# Mutating a minibinder against a protein-tyrosine-phosphatase

The target was a protein-tyrosine-phosphatase from Flavobacteriales.

Target sequence: MLSIFKSKPELVNLIPNDFVDIHSHILPGIDDGAKNINDSNYLLNSMKNMGFKKVITTPHTMKNVWNNTSETIQNSRKIIETELAELHQTLNLQAASEYFIDEHFVELFKTQPLLTLKDNYVLVEMSYLNPPIPLHEYLFELQLAGYQPILAHPERYVYYHHNFNDYEKLKKMGCYFQVNLLSTVGYYGKDVAIAADKLLQADMINFAGSDIHHKQHIDSFKRKTVIKSNKQLEKVIENNQFFK

Starting binder sequence: GKISEKEKKNLKKVVKQILESKKDKKEVKDAILEMIKDEDDEDFFEKNKAAKKLLKVVKSGDFDEDDVTDALADVYDEEGEKFVLKILRGLANY

The predicted pose of the binder on its target:
């Protein structure tokens, strides 16, 4: 039977029963994700039902937009531990952060320890409009401080879509890459899906993340993938076992 | 400071991706309305002339990517990049 007659898989069917998610916004009232405990309850139950076994949630830390600290993040996680204790335990809920790379982030990690996903691995993101001008210096300083950067959703940075060599430069600077799962179903648009497919095909993606904020993200896991690199995606999803 | 021509070009690409990802223009309006349910965001949209203009543009239902891009460029000029990024995240993730 020719493979050209098979439909592409629904994304939810690529999620194993032991999936460890490393990128989401499910803590109540702390960023642009869950607004309250009821939202958190819905999202966590949905993640459990899709096969997530462990969740390391990553609210934004971005000076002057989401002024989170290790304390505000852990206090919000403790609300889940108290109010949604069964879900907290079942999903082995932990909290890190998605840190915006700017001069304030550099000041932060020079004076305080960062919330890591595991060991020294730190989830970071950049402006959608431009990479920071001193990006090389910032990434060097972060690594000199002992951290391993994981760049979130590299496929979403439009300024790299027509210069694939810039992604190679980021890898050479020491970045690991985390693809957003919903990029592979076209949730963020066709150009983002194309970039995700190219990065997967080039074996440049290390990890996957849900980047779940709300119900529409949950619902979109039922969509079929629109990429060719489904085998590479499955391998990347398996790599998340590093964070178990 | 003022948005650069390079930044505005990238902003237009991001706006294009967002608009392509939404079912219709009503969904864009709903995303903005959802953002202003947060007290801090509601205050921003009440006090900021450029943000009010963006809301008016999306409520009209008769806008294109240039209309949204121009309004967000005005927000950039008035309030800076980080507030534009917050709005873009709210739109993209809705």
């Amino acid at each position: 039977m020719l493979s050209i007659f098979k439909s592409k898989p629904e994304l939810v069917n690529l999620i194993p029963n032991d999936f460890v998610d490393i990128h989401s916004h499910i803590l109540p009232g702390i960023d642009d994700g869950a607004k309250n405990i009821n939202d958190s309850n819905y999202l966590l139950n949905s993640m459990k039902n899709m096969g997530f076994k462990k969740v390391i949630t990553t609210p934004h830390t971005m000076k002057n937009v989401w002024n989170n600290t290790s304390e505000t993040i852990q206090n919000s996680r403790k609300i889940i531990e108290t109010e949604l204790a069964e879900l907290h335990q079942t999903l082995n809920l932990q909290a890190a952060s998605e840190y915006f790379i700017d001069e304030h982030f550099v000041e932060l990690f020079k004076t305080q320890p960062l919330l890591t996903l595991k060991d020294n691995y730190v989830l970071v993101e950049m402006s959608y409009l431009n990479p920071p001008i001193p990006l090389h210096e910032y990434l060097f300083e972060l690594q000199l401080a002992g951290y391993q950067p994981i760049l979130a959703h590299p496929e979403r940075y439009v300024y790299y879509h027509h210069n694939f060599n810039d992604y190679e430069k980021l890898k050479k600077m020491g970045c690991y890459f985390q693809v957003n799962l919903l990029s592979t179903v076209g949730y963020y648009g066709k150009d983002v899906a194309i970039a995700a497919d190219k990065l997967l095909q080039a074996d440049m993606i290390n990890f996957a993340g849900s980047d779940i904020h709300h119900k529409q993200h949950i619902d979109s896991f039922k969509r079929k993938t629109v990429i060719k690199s489904n085998k590479q995606l499955e391998k990347v999803i398996e790599n998340n076992q590093f964070f178990k | 400071g003022k948005i650069s021509e390079k930044e505005k070009k990238n902003l237009k690409k991001v706006v294009k991706q967002i608009l392509e990802s939404k079912k219709d223009k009503k969904e864009v309006k709903d995303a903005i309305l959802e953002m202003i349910k947060d007290e801090d965001d509601e205050d921003f949209f009440e006090k900021n002339k450029a943000a009010k203009k963006l809301l008016k543009v999306v409520k009209s239902g008769d806008f294109d990517e240039d209309d949204v891009t121009d309004a967000l460029a005005d927000v950039y000029d008035e309030e800076g990049e980080k507030f534009v990024l917050k709005i873009l995240r709210g739109l993209a993730n809705y």

Every structure, and every verdict on whether binding rose, fell or held, was computed rather than measured.

## 1. L to T at position 85

For this binder, L to T at position 85 was predicted to be roughly binding-neutral. In helix 6, the leucine had nestled among the target's M62, F100, S127, Y128 and L129, while the smaller threonine only grazed M62, S127 and Y128. Meanwhile, binder E81 settled against target S127 and binder R89 against target Y128, which may have compensated. The starting design remained the template, the running best on which the next candidate was built.

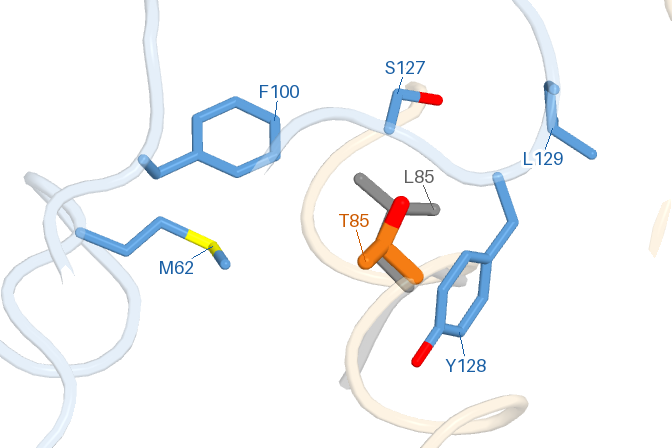
L to T at position 85, with the old side chain gray, the new one orange, and target M62, F100, S127, Y128 and L129 blue. The close-ups each come from a single predicted structure, whose polar contacts are dashed; the discussion ignores those that don't recur across predictions.

## 2. N to W at position 93

Now, when it came to N to W at position 93, predicted binding got worse. At the end of helix 6, the asparagine had hydrogen-bonded to target H213, with backbone hydrogen bonds to H214 and H217. Tryptophan lay against H213 and H214 instead, with backbone bonds to target Y187 and H217. A bulky ring was probably a poor trade for a small polar group here, and the template stayed unchanged.

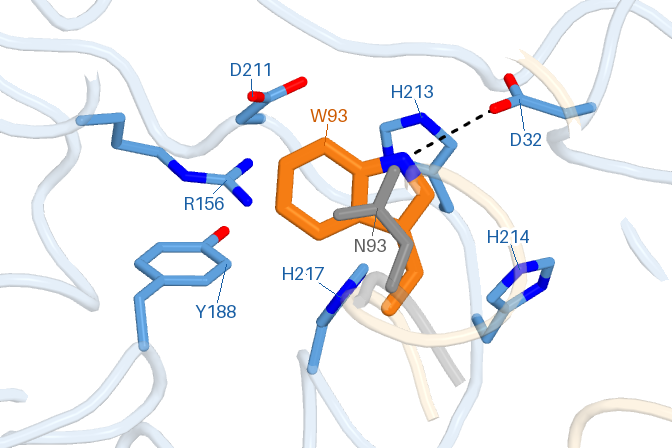
N to W at position 93, with target residues including H213, H214 and H217.

## 3. L to F at position 11

If you changed L to F at position 11, predicted binding went down. Both side chains reached from helix 1 to rest on target L129, so the contacts did not explain the loss. Perhaps the rigid ring fitted that space less comfortably. The leucine was kept.

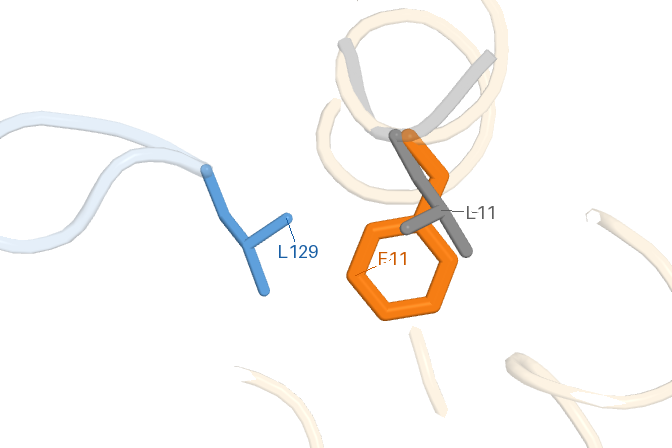
L to F at position 11, beside target L129.

## 4. S to V at position 21

For this binder, S to V at position 21 was predicted to help binding. The serine, in helix 1, had brushed the target loop at Y187, Y188 and G189. Valine did the same and also skimmed G186. Such light contacts explained little, though a branched, nonpolar side chain may have covered the loop better. This candidate became the template.

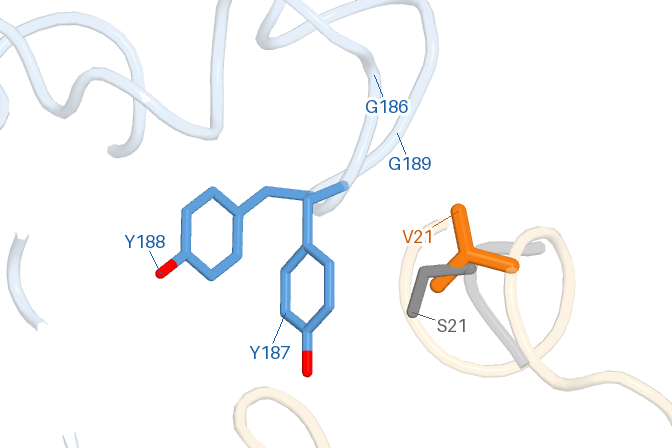
S to V at position 21, with target G186, Y187, Y188 and G189.

## 5. E to Q at position 7

When it came to E to Q at position 7, modelled binding got worse. The glutamate in helix 1 had leaned on target N130, and glutamine kept that contact while adding a hydrogen bond. Elsewhere, however, binder L85 lost its hold on target L129. That loss, or the missing negative charge, may have outweighed the new bond. The mutation was dropped.

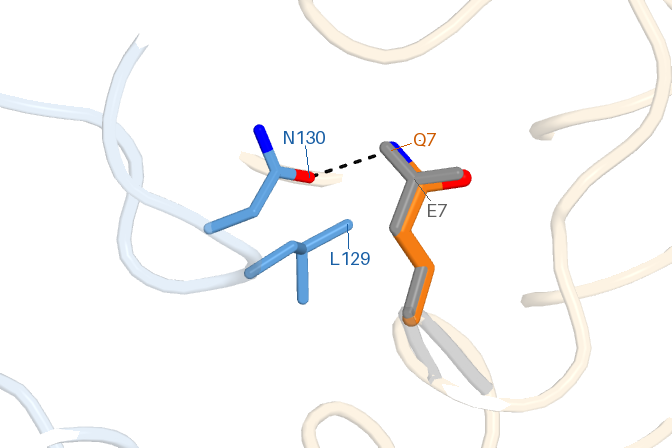
E to Q at position 7, near target L129 and N130.

## 6. L to M at position 88

If you turned L to M at position 88, computed binding went down. This helix 6 leucine had hardly reached target L129, whereas the longer methionine pressed against it. So here was closer contact with a poorer result, possibly because a flexible side chain costs more to hold still. The template kept L88.

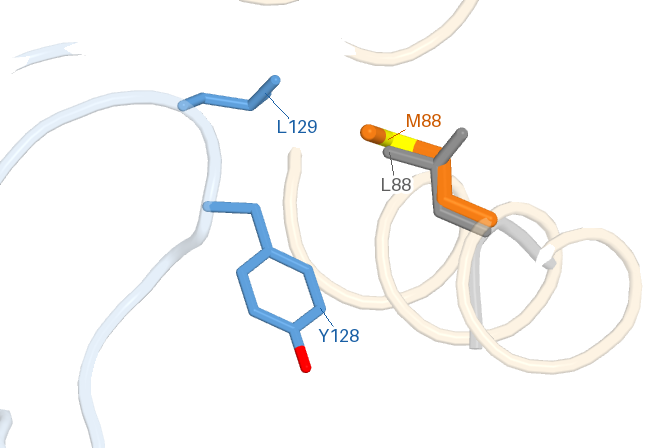
L to M at position 88, with target Y128 and L129.

## 7. K to E at position 86

For this binder, K to E at position 86 was expected to hinder binding. The lysine in helix 6 had stretched across target V65 and W66, but glutamate only glanced off V65. Nearby, binder K82 came away from target F100, and binder L85 from target M62. A shorter, oppositely charged side chain seemed to suit this part of the helix poorly, and the lysine stayed.

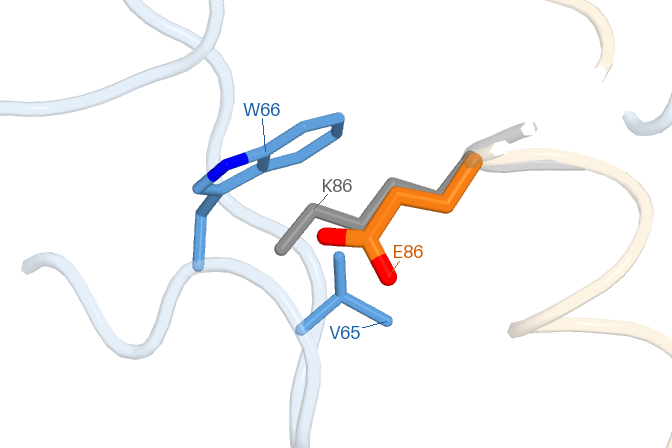
K to E at position 86, beside target V65 and W66.

## 8. K to Y at position 82

Now, with K to Y at position 82, predicted binding stayed about where it was. This helix 6 lysine had lain against target M62, V65 and F100, hydrogen-bonded to the backbone of K63, and formed a salt bridge with D102.

Tyrosine preserved those nonpolar contacts and offered D102 a hydrogen bond, although the K63 bond disappeared and binder L85 slipped off target M62. Apparently a ring with a polar tip could stand in for a chain with a charged tip. The template did not change.

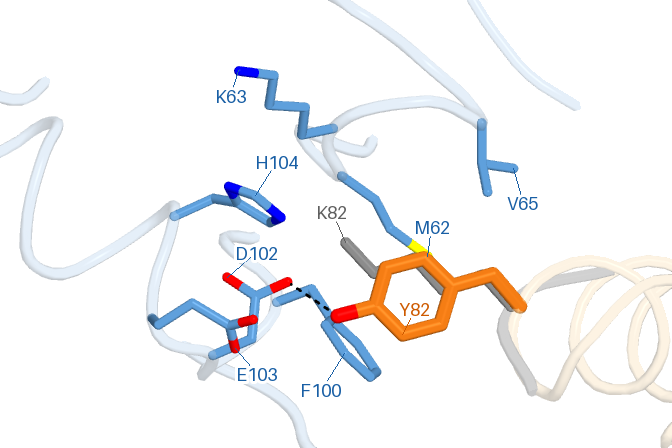
K to Y at position 82, with target residues including M62, K63, V65, F100 and D102.

## 9. N to D at position 93

If you changed N to D at position 93, predicted binding went up. In the current template, the asparagine sat against target H217, with backbone hydrogen bonds to Y187 and H214. Aspartate stayed against H217, with backbone bonds to Y187 and H217.

It also brought its negative charge close to target D32, which would ordinarily be unfavorable. The contacts did not clearly account for the gain, but the target's positively charged R156 was in the neighborhood and may have offset the repulsion. D93 joined V21 in the template.

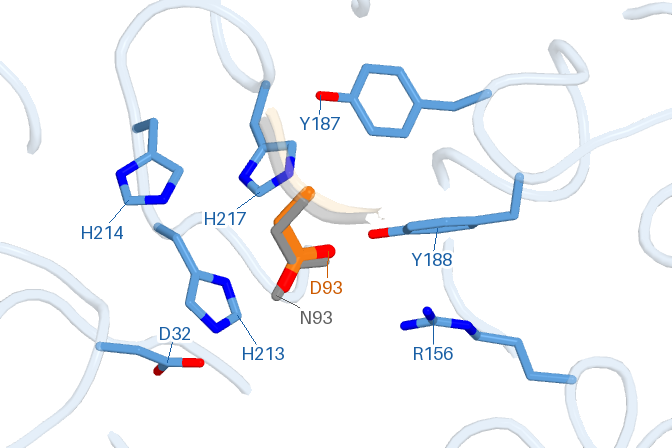
N to D at position 93, with target residues including D32, R156, Y187, H214 and H217.

## 10. E to D at position 20

For this binder, E to D at position 20 was modelled as essentially binding-neutral. The glutamate in helix 1 had made only faint contact with target K190, and the shorter aspartate made no lasting contact at all. With the charge preserved, there was presumably little to lose. E20 was retained.

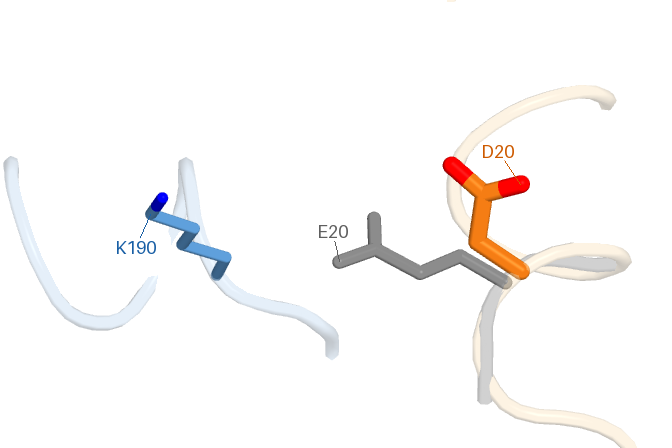
E to D at position 20, with target K190.

## 11. K to L at position 82

When it came to K to L at position 82, computed binding got worse. Leucine still met target V65, but gave up M62, F100, the hydrogen bond to K63 and the salt bridge with D102. Binder L85 also parted from target Y128, and binder K86 from target W66. A new salt bridge between binder D93 and target R156 did not rescue the candidate.

Set beside the tolerated tyrosine, this suggested that position 82 needed both reach and a polar end. The lysine stayed.

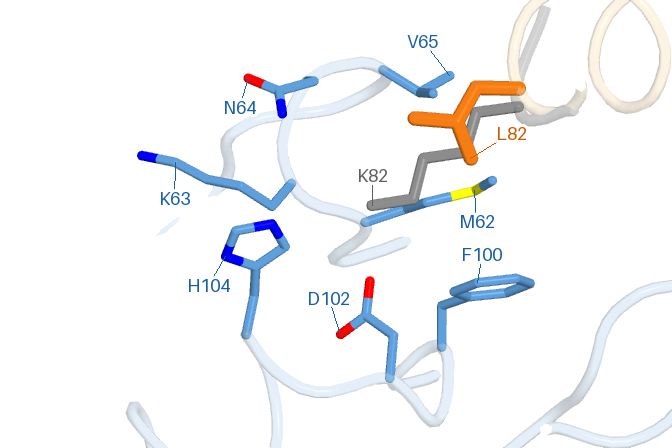
K to L at position 82, with target residues including M62, K63, V65, F100 and D102.

## 12. R to K at position 89

If you switched R to K at position 89, modelled binding went up. The arginine in helix 6 had rested on target H60 and W66 while forming a salt bridge with E125. Lysine kept all of that and also fitted against Y128. Elsewhere, binder E34 gained contact with target K35, and binder D93 hydrogen-bonded to target Y188.

Delivering the same charge on a slimmer tip may have let the binder seat more closely. K89 was carried forward with V21 and D93.

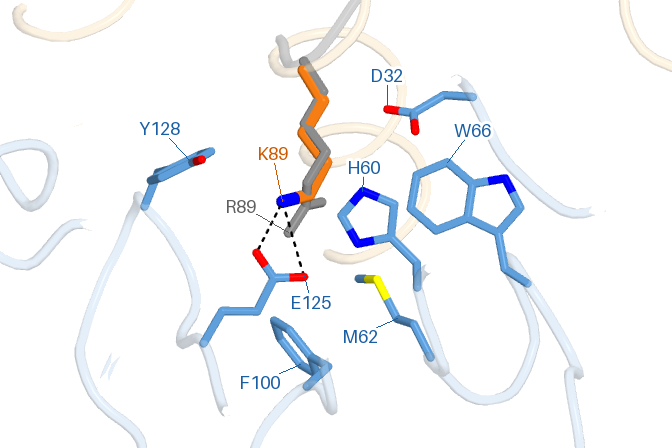
R to K at position 89, with target residues including H60, W66, E125 and Y128.

## 13. L to F at position 85

For this binder, L to F at position 85 was predicted to make little difference to binding. Phenylalanine kept the leucine's contacts with target M62, F100, S127 and Y128, but exchanged L129 for E125. Binder E81 and L88 drew up against target S127 and Y128, respectively.

On the other side of the ledger, binder K89 lost its salt bridge with target E125 and ended up near the like charge of target R156. The gains and losses plausibly cancelled, and L85 remained.

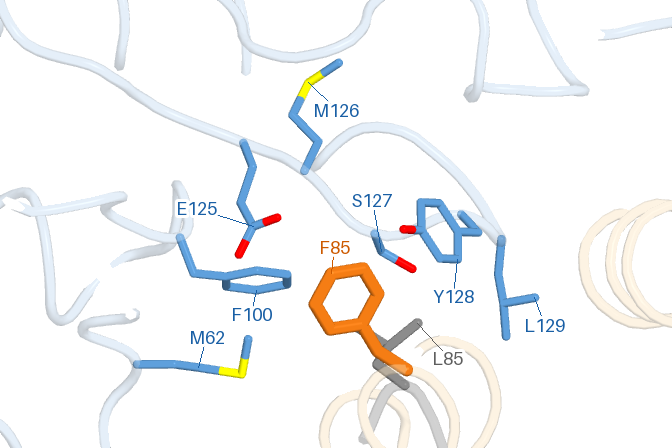
L to F at position 85, with target residues including M62, F100, E125, S127, Y128 and L129.

## 14. V to G at position 21

Now, when it came to V to G at position 21, predicted binding got worse. Glycine still skimmed target G186, Y187 and G189, but no longer Y188. Binder D93 lost its hydrogen bond to that same tyrosine, and binder E34 left target K35, although binder Q17 picked up target D191.

Valine had now outperformed both serine and glycine, which suggested that some bulk mattered beside this loop. Glycine may also have loosened helix 1. The template kept V21.

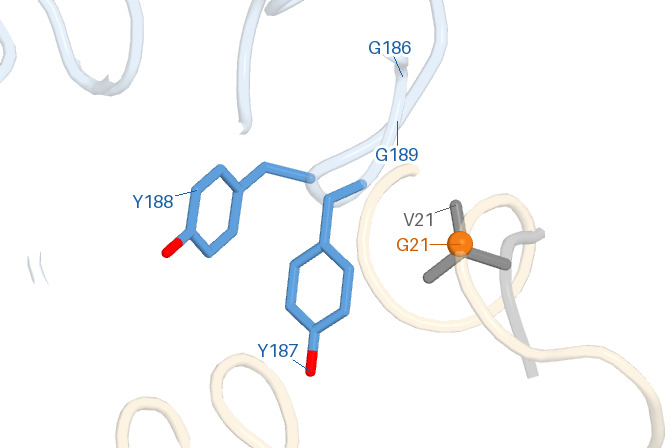
V to G at position 21, with target G186, Y187, Y188 and G189.

## 15. K to E at position 86

If you made K to E at position 86 in the template that now carried K89 and D93, computed binding again went down. This time glutamate preserved the lysine's contacts with target V65 and W66, so losing them could not be the whole explanation. What disappeared was binder E34's contact with target K35 and binder D93's hydrogen bond to target Y188.

The charge reversal, common to both candidates, was a plausible cause, though no repelling partner was evident. The mutation was again discarded.

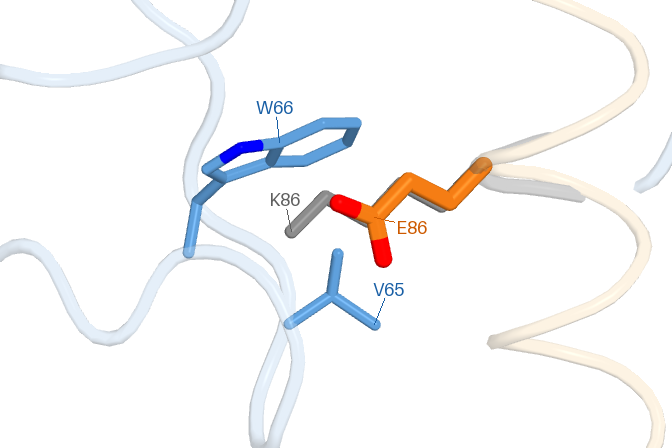
K to E at position 86, with target V65 and W66.

## 16. A to L at position 92

For this binder, A to L at position 92 was predicted to be about binding-neutral. The alanine in helix 6 had lightly touched target R156, Y187 and Y188, while leucine leaned on Y128. Binder Q17 settled against target Y188 and hydrogen-bonded to its backbone, and binder E20 met target G189, but binder E34 lost target K35. The added bulk seemed to redistribute contact without improving the fit, and A92 stayed.

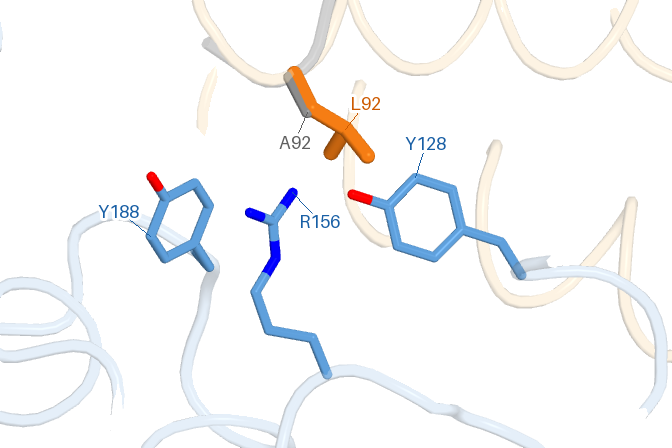
A to L at position 92, with target Y128, R156 and Y188.

## What this target wanted from a binder

The best design was candidate 12, which combined S to V at position 21, N to D at position 93 and R to K at position 89. Its predicted binding was far better than that of the starting design, and its interface was modelled with confidence.

Final binder sequence: GKISEKEKKNLKKVVKQILEVKKDKKEVKDAILEMIKDEDDEDFFEKNKAAKKLLKVVKSGDFDEDDVTDALADVYDEEGEKFVLKILKGLADY

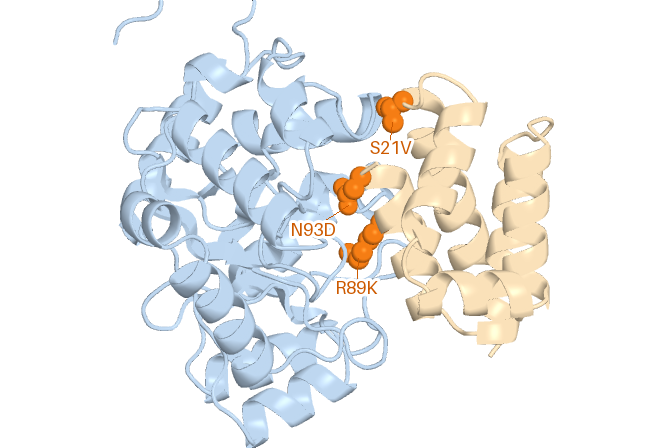
The whole final complex, with the target pale blue, the binder pale orange, and the side chains that differ from the start as orange spheres.

So what did the predictions favor? Much of the interface ran along binder helix 6. Position 82 suited a long side chain with a polar tip, lysine or tyrosine, spanning target M62, V65 and F100 to reach D102. Position 85 was well surrounded yet forgiving, accepting threonine or phenylalanine for leucine. Lysine was preferred to glutamate at 86, over target V65 and W66, and to arginine at 89, opposite target E125. Position 93 favored a compact acid, which in the final model paired with target R156 and hydrogen-bonded to Y188 despite the nearby D32.

In helix 1, binder N10, L11, K13 and V14 covered the patch formed by target L129 and V158. The predictions favored glutamate at 7, leucine at 11, and valine's modest bulk at 21, beside the target loop from G186 to G189.

They argued against aromatic bulk at binder positions 11 and 93, glycine at 21, leucine at 82, glutamate at 86 and methionine at 88. An extra contact alone was an unreliable guide: the predictions favored modest changes of shape or charge that left the salt bridges to target D102 and E125 intact.